Q: A tryptophan lies on a strand of this phage tail protein, in the site where a 64-residue helical minibinder is modelled.

The target sequence is: MSTKITSSGSLDAGSLGRLPTKEGGTIHFGGYKREAVIGDNGVLGYTEIFESAPSIKVTITHSNSTDEKNIQNFVGENLTLSLNSGKKYTLMGAWTSDPLEVSIKDGQLDVLFVGTELIPL

The starting binder is: SPELERELEELLAAYQSQAASYRRQIAEAEKTSEKEAKRLRKEKFVMQRNSARRISKVRREIAQ

The two are predicted to dock like this:
Amino acid sequence: MSTKITSSGSLDAGSLGRLPTKEGGTIHFGGYKREAVIGDNGVLGYTEIFESAPSIKVTITHSNSTDEKNIQNFVGENLTLSLNSGKKYTLMGAWTSDPLEVSIKDGQLDVLFVGTELIPL
Amino acid sequence: SPELERELEELLAAYQSQAASYRRQIAEAEKTSEKEAKRLRKEKFVMQRNSARRISKVRREIAQ
């Protein structure tokens, strides 16, 4: 029995359907961290500090069929990322985080999807 | 309903304007103060999560 190594994945973006993603992409798991609350006599306890939101960044092939407006307006839907290693993740309640920029030279655009929770399936 | 469609358009426009503003502010903060950049990233997340909730609600009402 051997371990399969992740090298690619496919992204199902809800109402947008399967996006034509290029190889690559990044999963950011996000979360909170705990920081000590320091008093005059040492540690009093901790607080939870938001560190970063979970996100999925992909590069999408741009063509005459690309619906930039709907990608930019993608809000509040779940994304499913299926990796060729067999791992799958759902990014819950996701949205397109930044304005889109199309690389005319490379025929592509990068999209950063941010969500409320990243759940392993 | 024409009222709901107009509300959706306004919410999406505000969302896009805010996203652009945060992207610029965060990029600038990353040059000088990681503390400020972290504050802005959290603020952006909270604002976008709230906008997403509102937009999703309006979209569901339109689809009824």
């Amino acid at each position: 029995m051997s371990t399969k190594i992740t090298s690619s994945g496919s992204l199902d973006a809800g109402s947008l359907g399967r996006l034509p993603t290029k190889e690559g992409g990044t999963i950011h798991f996000g979360g909170y961290k705990r920081e000590a609350v320091i008093g005059d006599n040492g540690v009093l306890g901790y607080t939870e500090i938001f560190e970063s939101a979970p996100s999925i960044k992909v590069t999408i092939t741009h063509s005459n069929s690309t619906d930039e407006k709907n990608i930019q307006n993608f809000v509040g839907e779940n994304l499913t990322l299926s990796l060729n290693s067999g791992k799958k993740y759902t990014l819950m309640g996701a949205w397109t985080s930044d304005p889109l920029e199309v690389s005319i030279k490379d025929g592509q655009l990068d999209v950063l999807f941010v969500g409320t929770e990243l759940i392993p399936l | 309903s024409p009222e709901l469609e107009r509300e959706l358009e306004e919410l999406l426009a505000a969302y896009q304007s805010q996203a652009a503003s945060y992207r610029r502010q965060i990029a600038e903060a990353e040059k000088t103060s990681e503390k400020e950049a972290k504050r802005l990233r959290k603020e952006k997340f909270v604002m976008q999560r709230n906008s997403a909730r509102r937009i999703s609600k309006v979209r569901r009402e339109i689809a009824q």

What kind of evidence is there for its mutants?

A: Both the structures and the effects on binding are computed predictions, not measurements.

Q: What does p.Arg49Pro/p.Ala52Met do to the binder?

A: On its second helix, Arg49 rests against the target's Trp95 and Thr116, while Ala52 grazes the target's Val75, Gly76 and Trp95. Predicted binding is greatly reduced, and the mutant cannot be placed reliably. Proline may disrupt the helix and methionine may crowd the interface, but their effects are not separated.

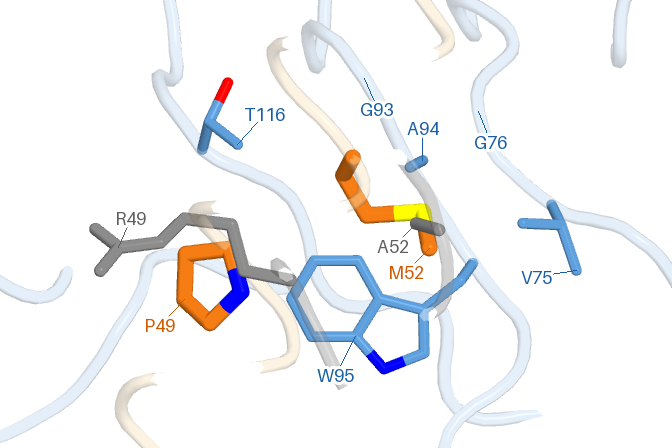
The p.Arg49Pro/p.Ala52Met sites near target Val75, Trp95 and Thr116, with old side chains gray, new ones orange and target residues blue. Dashes in these pictures mark polar contacts in a single prediction; a bond that most other predictions lack is treated as absent in the text.

Q: What about p.Leu12Thr/p.Gln48Trp?

A: Leu12, on the first helix, touches target Asn73. Gln48, on the second, lies against target Trp95 and hydrogen-bonds to it and to the Ser97 backbone. The pair brings a large predicted loss, with no dependable binding arrangement. A bulky tryptophan probably cannot reproduce glutamine's bonds, though threonine may contribute too.

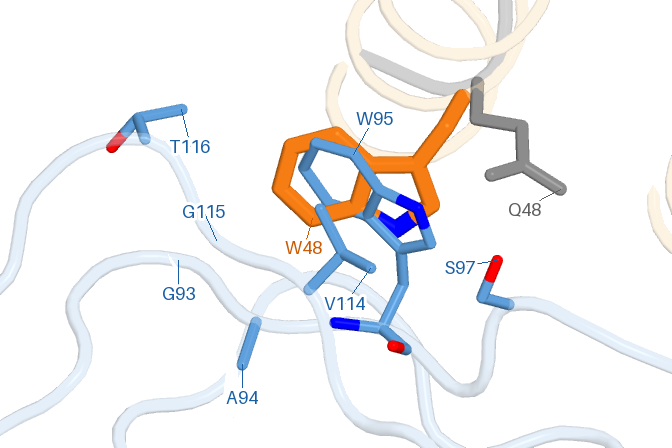
The p.Gln48Trp mutation overlaid on the earlier pose, near target Trp95, Ser97 and Val114.

Q: And p.Leu12Ala?

A: This trims the leucine touching target Asn73. Predicted binding is improved, and the mutant becomes the current lead. Ala12 makes no lasting contact. Binder Arg23 gains packing against target Pro99, and binder Lys44 a bond to the target's Ser97 backbone. Binder Gln16 now leans on target Asn73 instead of Gln72 but loses its hydrogen bond to Asn73, while binder Tyr15 loses its bond to the target's Thr96 backbone. These exchanges do not clearly explain the gain.

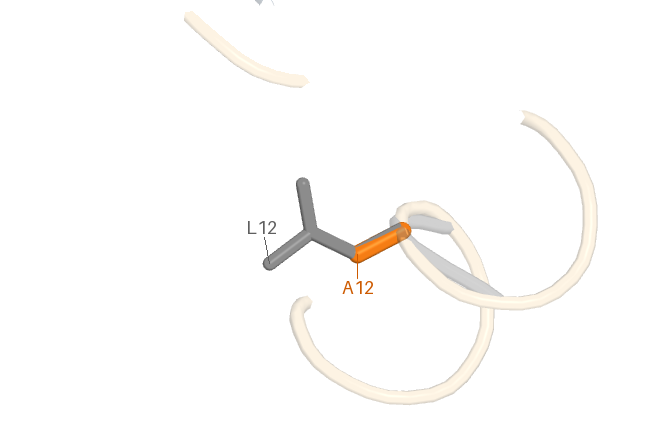
The p.Leu12Ala site, with the old binder overlaid on the new pose and no target residue near enough to draw.

Q: How does p.Tyr15Gln/p.Ala52Leu compare with that lead?

A: Tyr15 covers target Val75, and Ala52 sits against target Trp95. There is a large predicted loss, and the binder's position becomes uncertain. Losing an aromatic cover for valine could be responsible, as could forcing leucine against tryptophan.

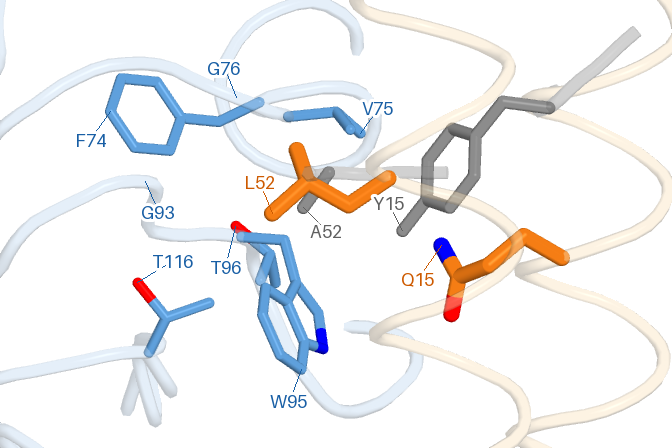
The p.Tyr15Gln/p.Ala52Leu sites with target Val75, Trp95 and Thr96.

Q: What happens with p.Gln16Ser/p.Ala52Thr?

A: Gln16, on the first helix, contacts target Asn73, and Ala52 meets target Trp95. Predicted binding falls sharply, leaving no trustworthy contacts to inspect. Serine may be too short to reach, while threonine branches near the backbone and suits helices less well than alanine.

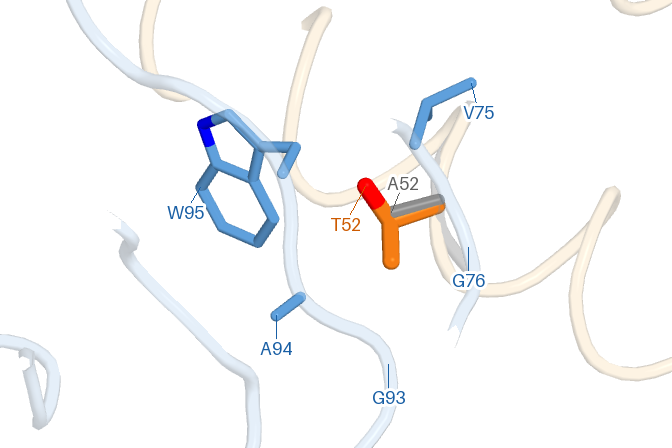
The p.Ala52Thr mutation overlaid on the earlier pose, near target Val75, Gly76 and Trp95.

Q: And with p.Ala52Ser/p.Arg59Lys?

A: Ala52 touches target Trp95. Further along the second helix, Arg59 hydrogen-bonds to the backbone of target Val75 and Gly76, and lies against Glu77, forming a salt bridge. The predicted loss is large, and no convincing complex emerges. Lysine keeps the charge but lacks arginine's broad array of hydrogen-bond donors, and serine puts a hydroxyl at a nonpolar contact. Either might matter.

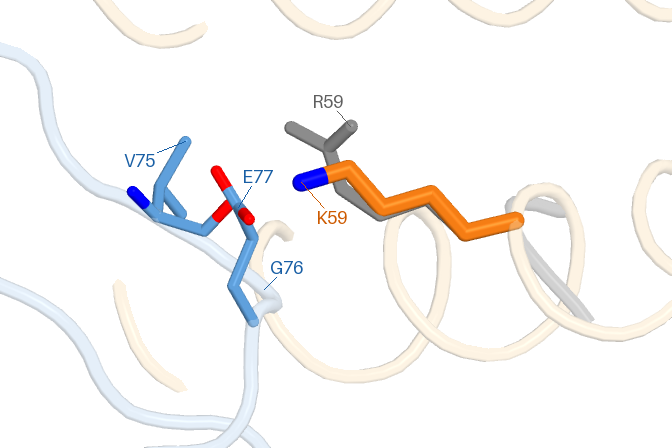
The p.Arg59Lys mutation overlaid on the earlier pose, beside target Val75, Gly76 and Glu77.

Q: What does p.Gln48Phe/p.Arg59Tyr do?

A: In the current lead, Gln48 bonds to target Trp95 and the backbone of Thr96 and Ser97, while Arg59 holds the target's stretch from Val75 to Glu77. Predicted binding is much reduced, with no reliable placement. The rings probably cannot replace these polar interactions, though neither mutation can be singled out.

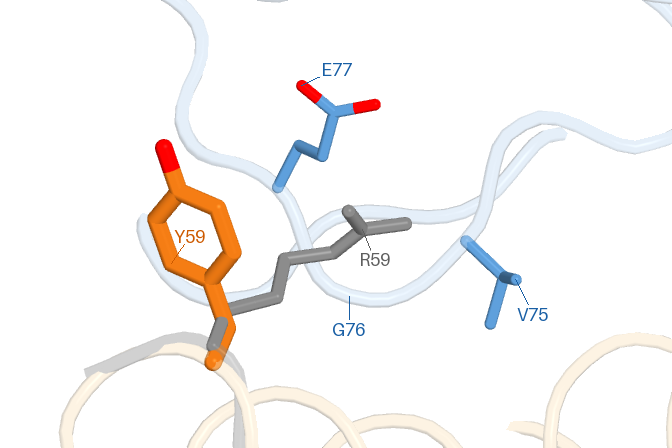
The p.Arg59Tyr mutation overlaid on the earlier pose, beside target Val75, Gly76 and Glu77.

Q: How about p.Arg59Glu?

A: This replaces only the arginine that pairs with target Glu77 and the neighboring backbone. The result is a large predicted loss. The new arrangement is uncertain, but glutamate cannot donate those hydrogen bonds and would likely repel Glu77.

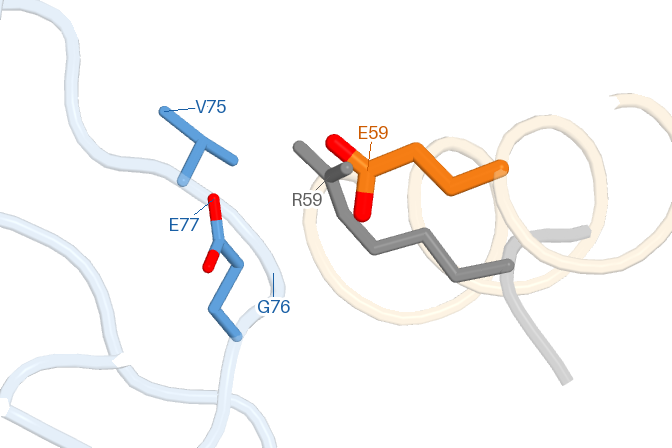
The p.Arg59Glu site with target Val75, Gly76 and Glu77.

Q: And p.Arg49Glu?

A: Arg49 lies along target Trp95 in the current lead. Predicted binding drops steeply, and the mutant has no well-defined fit. Arginine's long, flat-tipped side chain plausibly suits an aromatic ring better than a shorter, negatively charged one does.

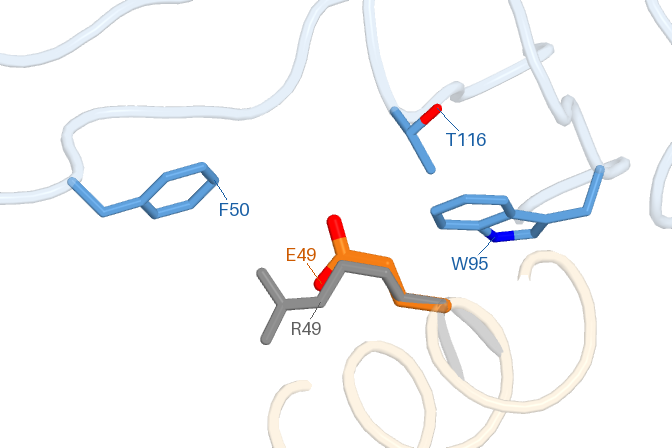
The p.Arg49Glu mutation overlaid on the earlier pose, near target Phe50, Trp95 and Thr116.

Q: What comes of p.Ser21Ala/p.Arg49Tyr?

A: Ser21, on the first helix, has no persistent target contact, and Arg49 touches target Trp95. This is a predicted gain, so both mutations join Ala12 in the current lead. Tyr49 lies against target Trp95 and Thr116, while Ala21 still has no regular partner. Tyrosine may cover that patch better, and alanine may steady the helix, but the credit cannot be divided.

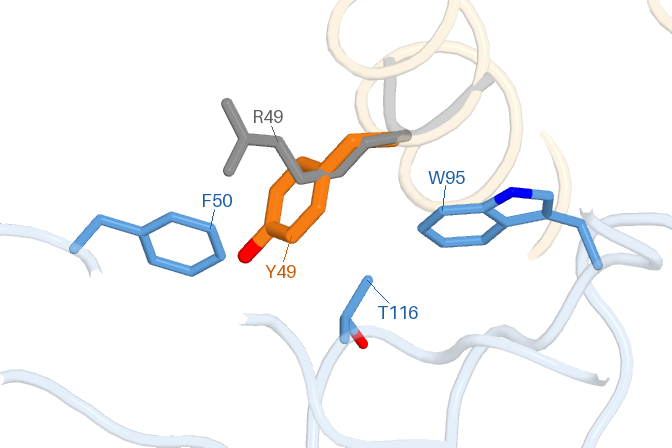
The p.Arg49Tyr site with target Phe50, Trp95 and Thr116.

Q: How does p.Ala52Ile/p.Arg59Met fare?

A: Ala52 still meets target Trp95, and Arg59 still engages target Val75, Gly76 and Glu77. Predicted binding is greatly reduced, and the complex is poorly defined. Methionine offers length without the charge or hydrogen-bond donors, and isoleucine adds branched bulk, so both are plausible causes.

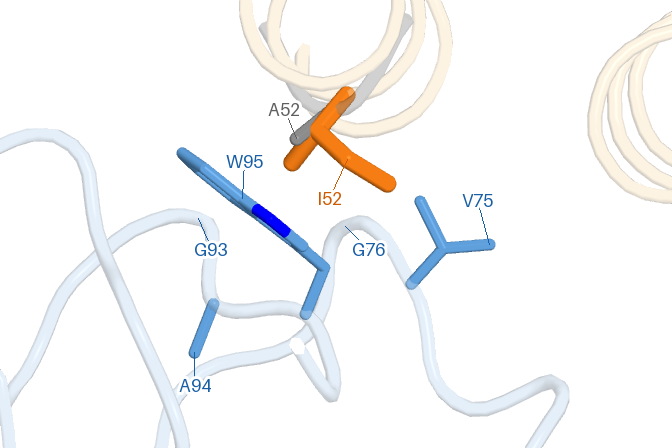
The p.Ala52Ile mutation overlaid on the earlier pose, near target Val75, Gly76 and Trp95.

Q: What about p.Ala52Met by itself?

A: It replaces the methyl group facing target Trp95, and the predicted loss is large. Met52 reaches target Val75 and Trp95, and binder Ser56 gains a bond to the target's Gly76 backbone. However, binder Gln48 loses its hydrogen bond to Trp95, and binder Gln16 and Arg23 lose their packing against target Asn73 and Gln72, respectively. The longer side chain seems to make its own contacts at the expense of the wider fit.

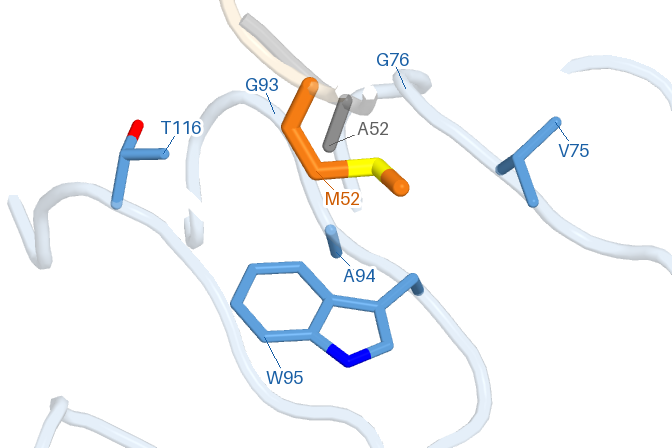
The p.Ala52Met site with target Val75, Gly76 and Trp95.

Q: And p.Glu7Gln/p.Ser56Phe?

A: Glu7, on the first helix, has no consistent target partner, and Ser56, on the second, touches target Gly76. Predicted binding is essentially unchanged, so the current lead stays. Gln7 remains unengaged, whereas Phe56 reaches target Gly76, Asn78, Met92 and Gly93. There appears to be room for a ring here, but the added contact brings no evident benefit in this pair.

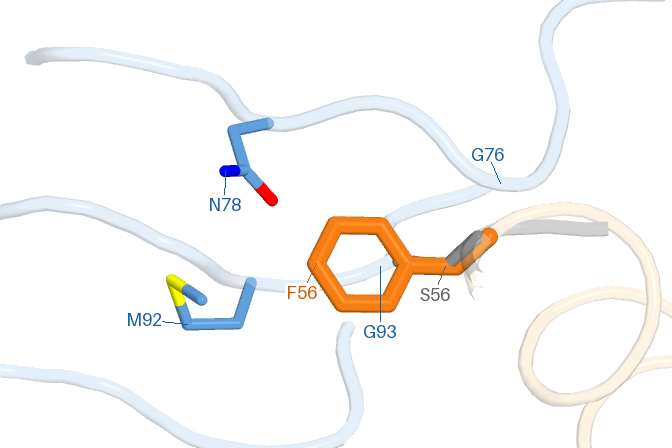
The p.Ser56Phe site with target Gly76, Asn78, Met92 and Gly93.

Q: What does p.Lys42Glu do?

A: Lys42, on the second helix, makes no sustained target contact in the current lead. Predicted binding stays about the same, and the mutation is not kept. Glu42 also lacks a steady partner, which probably explains why reversing the charge matters little.

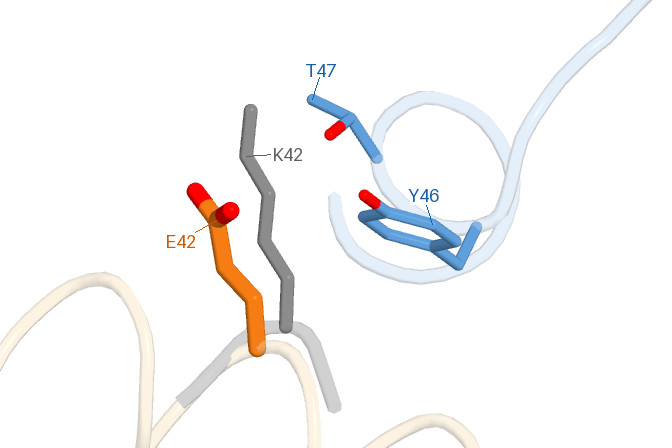
The p.Lys42Glu site with target Tyr46 and Thr47.

Q: What happens with p.Phe45Trp/p.Ala52Leu?

A: Phe45, on the second helix, nestles against target Phe50, Ala53 and Trp95, and binder Ala52 meets the same tryptophan. A large predicted loss follows, and the mutant finds no clear position on the target. Enlarging two side chains around one ring may overcrowd it, although either mutation alone could be responsible.

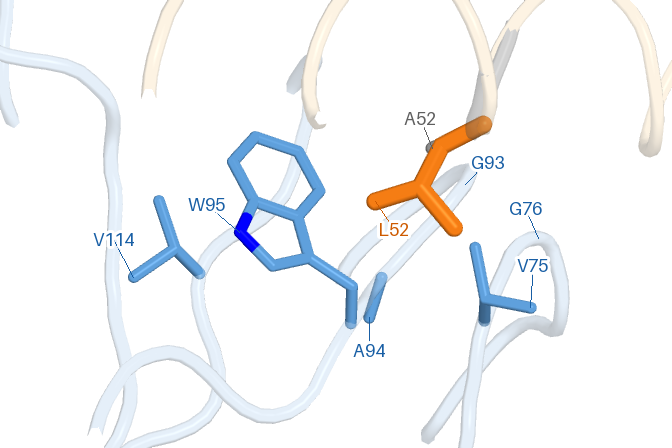
The p.Ala52Leu mutation overlaid on the earlier pose, near target Val75, Gly76 and Trp95.

Q: And p.Ala12Leu?

A: This restores the starting leucine where Ala12 has no stable contact. Predicted binding is improved, making this the current lead. Leu12 only brushes target Val75, and binder Gln48 gains a bond to the target's Thr96 backbone. The opposite swap also gives a predicted gain in the starting binder, so the contacts establish no general preference between the two residues.

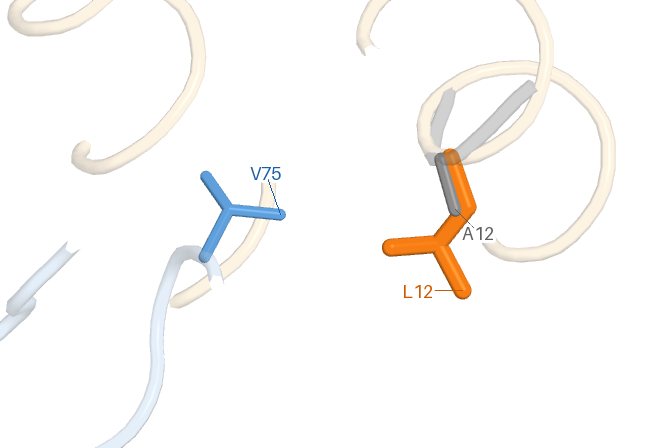
The p.Ala12Leu site with target Val75.

Q: Which design comes out best overall?

A: The current lead does. With Leu12 restored, it differs from the start only by p.Ser21Ala/p.Arg49Tyr. It shows a large predicted gain over the starting binder, and its interface is modelled with confidence.

Its sequence is: SPELERELEELLAAYQSQAAAYRRQIAEAEKTSEKEAKRLRKEKFVMQYNSARRISKVRREIAQ

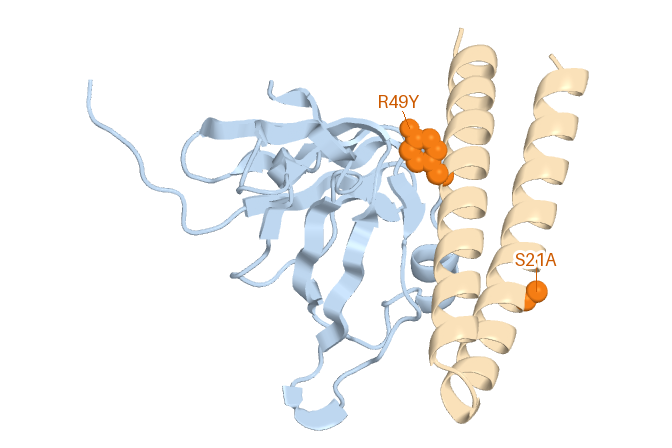
The whole final complex, with the target pale blue, the binder pale orange and the p.Ser21Ala/p.Arg49Tyr side chains as orange spheres.

Q: So what does this target want from a binder?

A: The predictions favor a helix that surrounds target Trp95 with an aromatic Phe45, a hydrogen-bonding Gln48, a small Ala52 and a broad, flat side chain at position 49, where tyrosine does best, though only seen together with Ala21. They also favor arginine at binder position 59, bonding to the backbone of target Val75 and Gly76 and pairing with Glu77. Binder Tyr15 and Ile55 give target Val75 a nonpolar cover, while binder Gln16 and Arg23 reach target Asn73, Gln72 and Pro99.

The clearest things to avoid are glutamate at binder position 49 or 59 and methionine at 52, each a large predicted loss on its own. Every other replacement of Ala52 or Arg59, and either ring in place of Gln48, also accompanies a large predicted loss, though always alongside a second mutation. Binder positions 7, 42 and 56 appear more tolerant.